A minibinder against a bacterial tail protein

Target, a bacterial tail protein or one domain of it: MITVGGNYTEYSTGEFAHNVAIVSNSVELATTPVIYNVTMTSADTEYSQALPANTKMFEFGCRETGFDVRYAFETGKVAASVLPYKTLPAGVIKTVDRLNLSSVTIYIACSTAGKIMEIEAWT

Starting binder: EEFTEEMREFAEREMREEFREMYGEEPEYDYYYYNYPRYVEIRFRVYYEGEEYYFPTYFRFPYYQ

This is the structural model for those sequences.
Amino acid sequence: MITVGGNYTEYSTGEFAHNVAIVSNSVELATTPVIYNVTMTSADTEYSQALPANTKMFEFGCRETGFDVRYAFETGKVAASVLPYKTLPAGVIKTVDRLNLSSVTIYIACSTAGKIMEIEAWT
Amino acid sequence: EEFTEEMREFAEREMREEFREMYGEEPEYDYYYYNYPRYVEIRFRVYYEGEEYYFPTYFRFPYYQ
């Protein structure tokens, strides 16, 4: 792995790579992955994916690149670009860790038809 | 250049917004980036109430568009 002595780039001052799960509290570690592939069949159309209860971590990004994707956690936002929504730039993957979701749905849209959002969630 | 100012500025803006939503104040933080074969990953170490930890949200950017 590149943790110890791995990456000493100009901006990296720490060698503490991905060991952020060193949370000294009682938060349970994730053990079980699930993958969703959500096809955004039509441009500027809202699609959704419910995340499992007790999701501890999830990440998402569009399989195809070259365009931005819109996402939100409320219906009615991404198709009409009504705030609040966020933009994930072309090719970027977002990861959110140390969660304990009860009932959350991600809503997605993009300006190009036929693209696939890859979502990975861990419980 | 593999890691760009645009990548850092995007990730910082996202992290600061989320931190402000969580805690109601501006974060004190450092950033770290890690070069992998197909992407660069950026993470933040935040300092809050005398503790430091990696902020739970992070991003991976593909090399070259």
């Amino acid at each position: 792995m590149i943790t110890v002595g791995g990456n000493y780039t100009e901006y990296s001052t720490g060698e503490f790579a991905h060991n952020v799960a060193i949370v000294s509290n009682s938060v349970e570690l994730a053990t079980t992955p699930v993958i969703y592939n959500v096809t955004m069949t039509s441009a500027d159309t809202e699609y959704s994916q419910a995340l499992p209860a007790n999701t501890k971590m999830f990440e998402f990004g569009c399989r195809e690149t070259g365009f931005d994707v819109r996402y939100a956690f409320e219906t009615g936002k991404v198709a009409a670009s009504v705030l609040p929504y966020k933009t994930l730039p072309a090719g970027v993957i977002k990861t959110v860790d140390r969660l304990n979701l009860s009932s959350v749905t991600i809503y997605i849209a993009c300006s190009t038809a036929g693209k696939i959002m890859e979502i990975e969630a861990w419980t | 250049e593999e890691f760009t100012e645009e990548m850092r500025e995007f990730a910082e803006r996202e992290m600061r917004e989320e931190f402000r939503e969580m805690y109601g104040e501006e974060p004190e933080y450092d950033y770290y980036y890690y070069n992998y074969p197909r992407y660069v990953e950026i993470r933040f170490r935040v300092y809050y109430e005398g503790e430091e930890y990696y902020f739970p949200t992070y991003f991976r950017f593909p090399y070259y568009q």

The site centres on the target strand running from V92 to V96, with the loops on either side. In the starting design, the binder's fourth strand and the loop leading into it lie alongside this segment, with backbone hydrogen bonds from binder P56, Y58 and R60 to target D97, T95 and I93. The binder's helix covers the neighbouring surface, where its E14 and E17 form salt bridges with target K86, its E18 pairs with target K94, and its F10 rests on target P89.

All structures and effects on binding here are estimates from a structure prediction model, not measurements. Each design is made from, and compared with, the best one so far, called the parent.

1. In the F55Y variant, predicted recognition of the target is poorer than in the parent. Binder F55, in a loop, only grazes target R98. With tyrosine, the position forms a backbone hydrogen bond to R98, and the binder shifts on the target. The added bond does not explain the decline, and F55 stays.

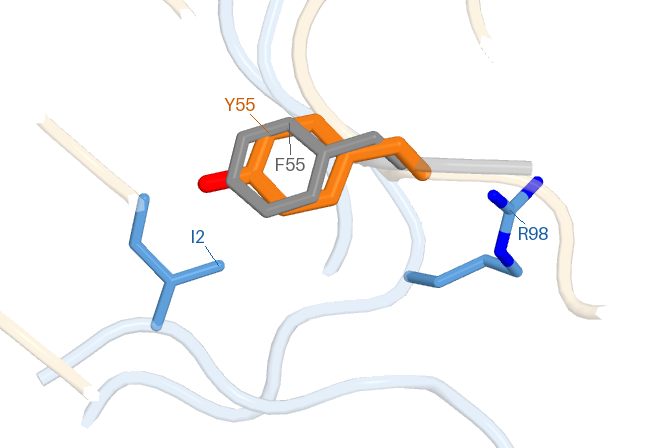
F55Y near target I2 and R98, with the old binder laid onto the new pose, the old side chain gray, the new one orange and target residues blue. Only one of the repeated predictions is pictured each time, with dashes for its possible hydrogen bonds; the text counts only contacts that most of the models share.

2. On a quick pass, E41S with Y58M seems to help predicted binding. Binder position 41, in the second strand, has no persistent target contact with either side chain. In the fourth strand, M58 keeps the tyrosine's backbone hydrogen bond and packing with target T95. As the pose moves, binder R43 gains a salt bridge with target D97, and binder R60 packs against target I93. A flexible methionine may let the strands settle together, but neither substitution is tested alone. This design becomes the parent.

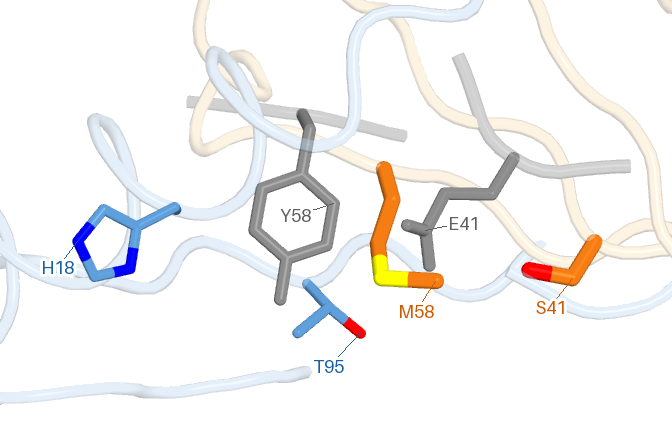
Y58M and E41S, with target H18 and T95.

3. For binding to the target, Y53E with P56D is predicted to be very harmful. The model cannot place this variant reliably. In the parent, binder Y53 has no lasting target contact, while binder P56 shares a backbone hydrogen bond with target D97. Aspartate would give up proline's rigidity and bring negative charge near D97, although Y53E could also disturb the binder's third strand. Neither is kept.

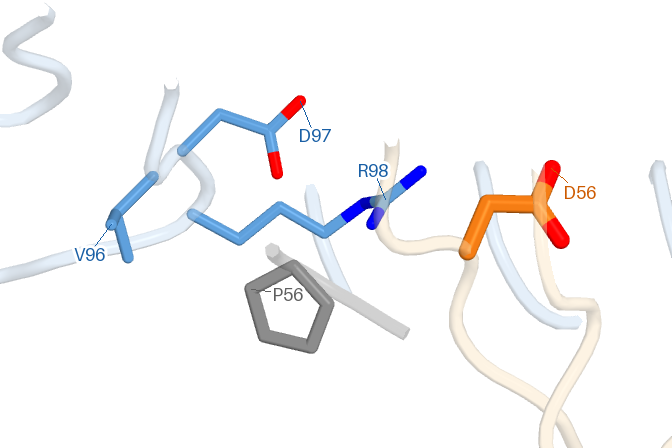
P56D laid onto the parent's pose, with target V96, D97 and R98.

4. In comparison to the parent, the binder carrying E18V and Y32L shows a large loss of predicted affinity. No dependable pose emerges. Valine cannot reproduce the salt bridge from binder E18 to target K94. Binder Y32, in the first strand, lies against target E10 and hydrogen-bonds to the backbone of target Y11, and leucine has neither its ring nor its hydroxyl. Either loss could be responsible, and the parent stands.

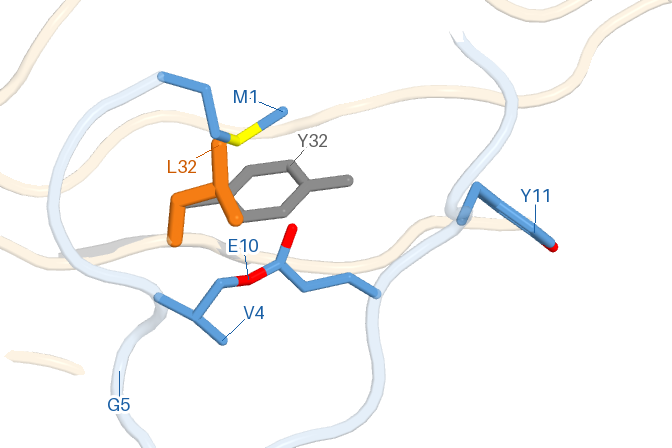
Y32L laid onto the parent's pose, with target M1, V4, G5, E10 and Y11.

5. With Y54R and F59L, the binder's modelled engagement with the target likely fades sharply. In the third strand, binder Y54 makes a backbone hydrogen bond to target R98, whereas R54 forms a salt bridge with target D97 and lies near the like charge of R98. Binder F59 spans target L88, V92 and K94, but the smaller leucine reaches only K94. The pose changes, adding salt bridges from binder E14 to target K94 and from binder E18 to target K86, along with packing of binder Q65 on target A90. These may be poor compensation for the lost hydrophobic cover. Both substitutions are dropped.

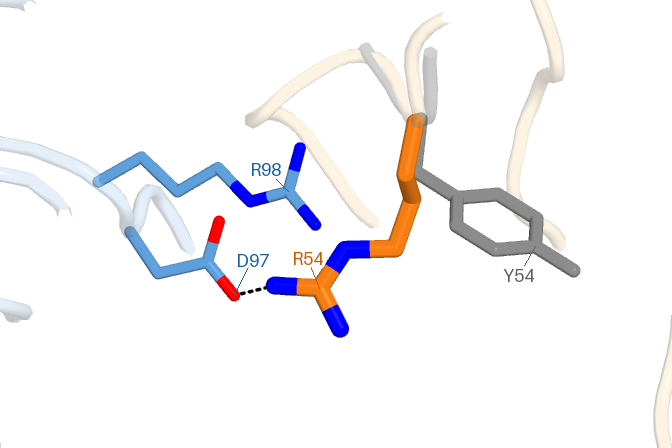
Y54R with target D97 and R98, the old binder laid onto the new pose.

6. Relative to the parent, D30A greatly weakens the predicted association. Binder D30, in the first strand, only brushes target E10, yet the alanine variant has no well-defined placement. So faint a contact does not account for the result. The aspartate may support the binder's own structure, and it is retained.

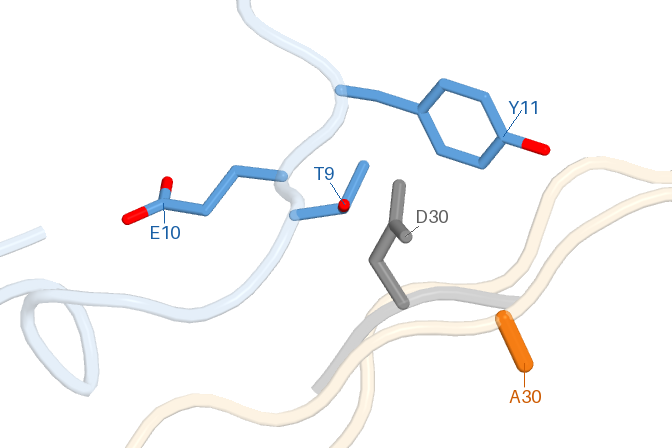
D30A laid onto the parent's pose, with target T9, E10 and Y11.

7. In the P62L variant, predicted recognition of the target is improved over the parent. Binder P62, in the fourth strand, rests on target G91 and V92. L62 lies against G91 and I93 and adds a backbone hydrogen bond with G91. Proline has no amide hydrogen to donate, so replacing it plausibly lets the strand pairing extend. The gain comes despite a shift that costs binder R43 its salt bridge with target D97 and binder F59 its contact with target L88. P62L is carried forward.

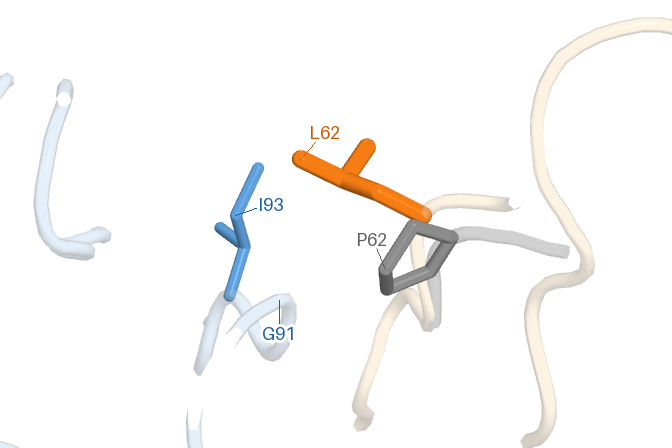
P62L with target G91 and I93, the old binder laid onto the new pose.

8. A first look at E18Y with Y53W suggests that the pair badly hurts predicted binding. The variant's position on the target is unresolved. Tyrosine removes the charge with which binder E18 pairs with target K94, and tryptophan enlarges binder Y53, which only skims target R98. The missing salt bridge is a reasonable suspect, though the added bulk may also matter. The parent is unchanged.

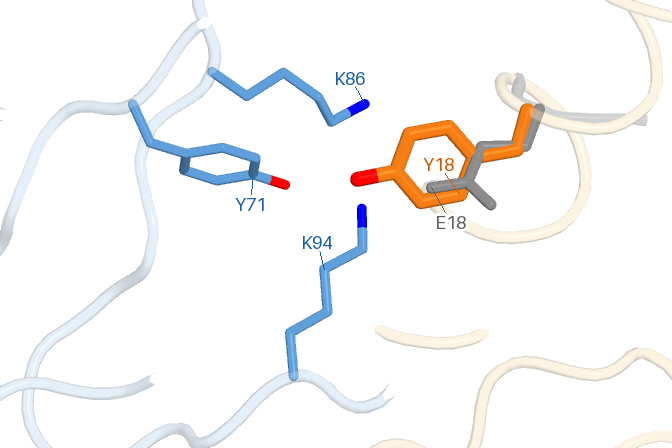
E18Y laid onto the parent's pose, with target Y71, K86 and K94.

9. For binding to the target, E18M with R43A is computed to be strongly detrimental. Again the model finds no trustworthy pose. Alanine removes a possible repulsion between binder R43 and target R98, while methionine offers length but no charge to target K94. Valine, tyrosine and methionine at binder position 18 all accompany large losses, which points to a need for the carboxylate, although each comes with a second substitution. E18 and R43 stay.

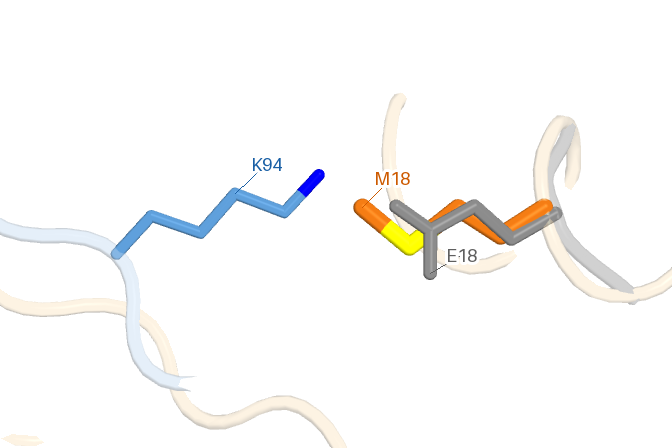
E18M laid onto the parent's pose, with target K94.

10. Compared with the parent, the binder carrying Y54R and P56L shows a steep drop in expected affinity. It cannot be positioned with any certainty. In the parent, binder Y54 and P56 make backbone hydrogen bonds to target R98 and D97, respectively. Proline may hold this loop in a shape that leucine and aspartate both fail to maintain, but neither replacement is seen alone. The pair is discarded.

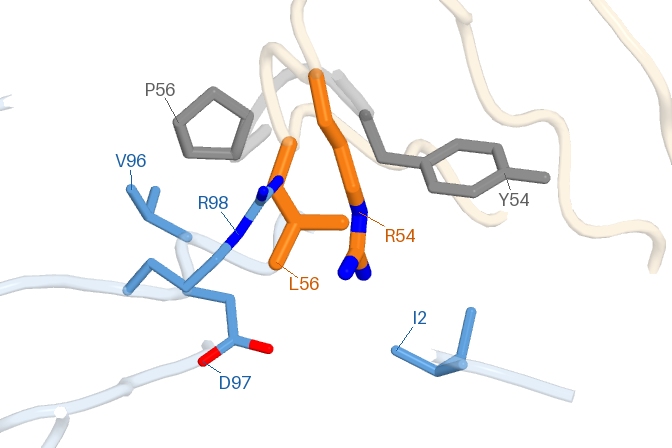
P56L and Y54R laid onto the parent's pose, with target I2, V96, D97 and R98.

11. With E17D and E21T, predicted engagement with the target likely remains steady. The shorter aspartate reduces binder E17's salt bridge with target K86 to a glancing contact, and the pose shifts. Binder position 21, farther along the helix, has no regular target contact before or after. The bridge from position 17 therefore appears dispensable, perhaps because binder E14 also serves K86. The parent is retained.

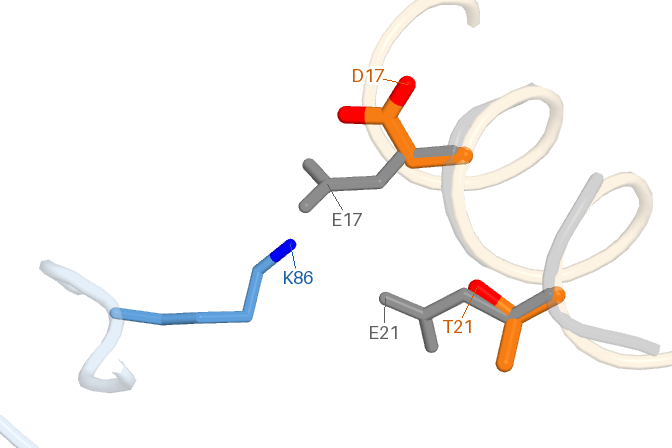
E17D and E21T, with target K86.

12. Relative to the parent, E21Q does not appreciably alter the modelled association. The pose moves, but neither glutamate nor glutamine at this binder position holds a contact with the target. Its charge seems to matter little, and E21 stays.

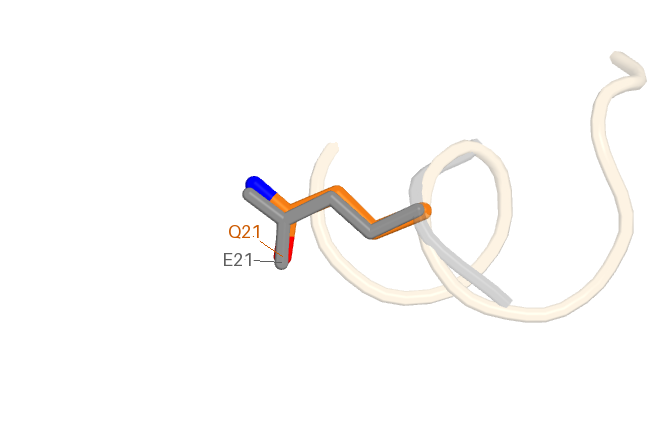
E21Q, with no target residue close enough to be drawn.

13. In the variant with F10I and T57S, predicted recognition is far poorer than in the parent. No convincing complex is obtained. In the parent, the ring of binder F10 lies on target P89, a common aromatic and proline pairing, and binder T57 leans on target K94. Isoleucine lacks the flat face, while serine loses a methyl group and favors strands less than threonine does. Their effects cannot be separated, and neither is adopted.

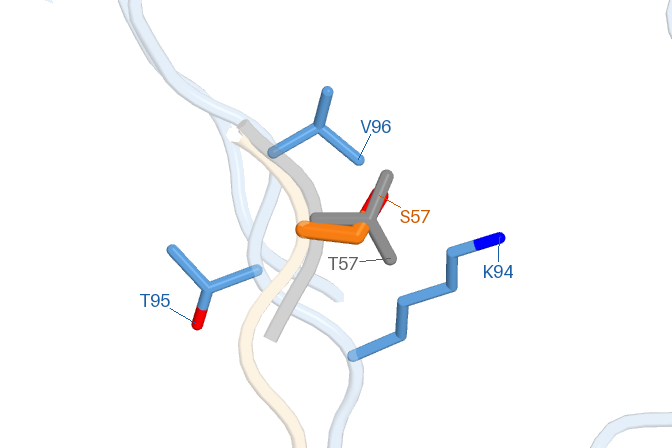
T57S, with target K94, T95 and V96.

14. On a quick reading, Y54R with Y64E seems to aid predicted binding. As the pose adjusts, binder position 54 exchanges its backbone hydrogen bond to target R98 for a salt bridge with target D97, while lying near R98's positive charge. Position 64, in the binder's terminal loop, has no sustained target contact as either tyrosine or glutamate. The salt bridge may help, but it also forms in design 5, so it does not ensure a gain, and Y64E may contribute. The result does make F59L and P56L the likelier causes of the losses in designs 5 and 10. Both substitutions enter the parent.

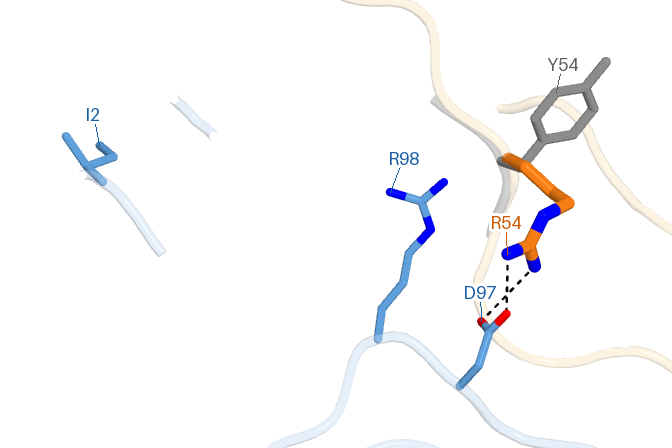
Y54R, with target I2, D97 and R98.

15. For binding to the target, E14L is expected to be severely harmful. The variant has no reliable pose. Leucine suits a helix but cannot replace the salt bridge from binder E14 to target K86. Because this substitution stands alone, it is direct evidence that position 14 matters, probably through that charge pair. E14 is kept.

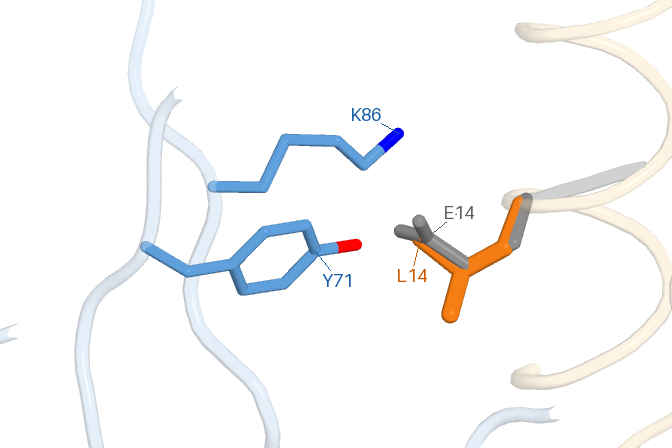
E14L laid onto the parent's pose, with target Y71 and K86.

16. In comparison to the parent, the binder carrying R54Q and M58Y shows a loss of predicted affinity. Binder Q54 gives up the salt bridge with target D97, instead packing against target R98 and making a backbone hydrogen bond to it. Binder Y58 keeps methionine's contacts with target T95, and in the shifted pose binder P56 packs on D97. The lost charge pair, the return of the bulkier ring, or both may explain the decline. R54 and M58 stay.

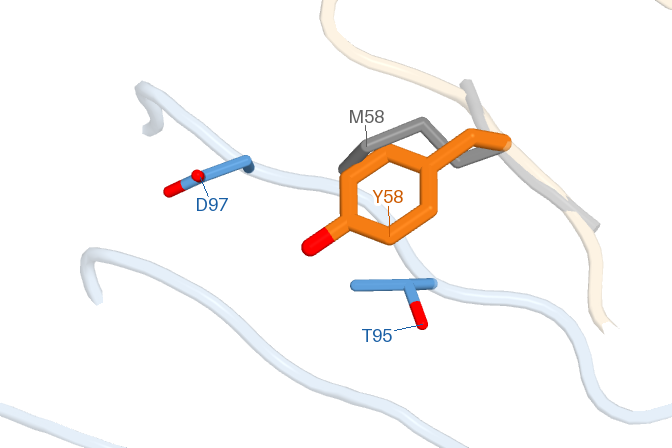
M58Y, with target T95 and D97.

17. With F59Y and R60V, computed engagement with the target likely fades drastically. The model settles on no credible pose. Tyrosine adds a polar hydroxyl where binder F59 covers target V92 and K94. Valine removes the salt bridge from binder R60 to target E59 and offers a shorter side chain to target I93. Either change could undermine the paired strand, and neither is kept.

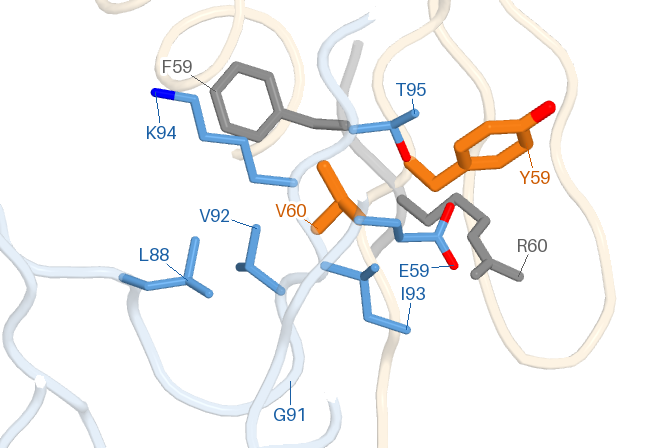
F59Y and R60V laid onto the parent's pose, with target E59, L88, G91, V92, I93, K94 and T95.

The best design overall is design 14, which carries E41S, Y54R, Y58M, P62L and Y64E. Its modelled interface is well defined, and its predicted binding is far better than that of the starting binder.

Final binder: EEFTEEMREFAEREMREEFREMYGEEPEYDYYYYNYPRYVSIRFRVYYEGEEYRFPTMFRFLYEQ

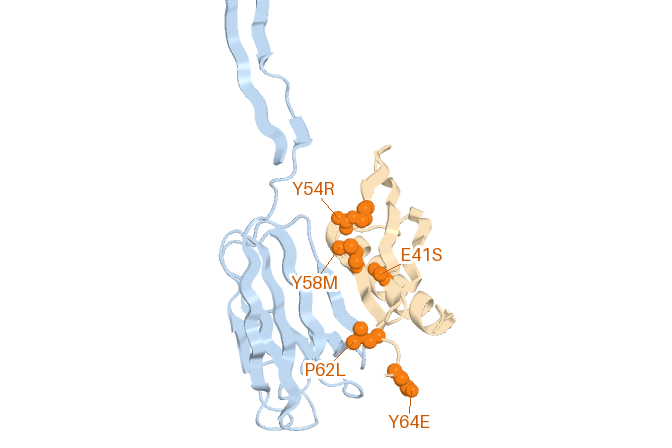
The final complex, with the target pale blue, the binder pale orange and side chains that differ from the start as orange spheres.

For this target, the predictions favor a binder that pairs its backbone with G91, I93, T95 and D97, here through binder positions 62, 60, 58 and 56. Position 62 does better with leucine, which has a backbone NH and a hydrophobic side chain, than with proline, whereas proline appears to suit the loop at 56. Along the binder strand, the favored set is T57 against target K94, M58 against T95, F59 and F61 over V92, and the long, positive R60 reaching target E59. Binder R54 can pair with target D97, although its benefit depends on the accompanying substitutions.

On the binder's helix, the predictions favor glutamates at 14 and 18, facing target K86 and K94, and an aromatic ring at 10 against target P89. Positions 17 and 21 tolerate the polar replacements tried. The changes to avoid are uncharged side chains at 14 or 18, a smaller or more polar one at 59, and loss of the proline at 56, though only position 14 among these is tested alone. Binder F55 and D30 are also best left in place, since substitutions at even these lightly contacting positions lower predicted binding.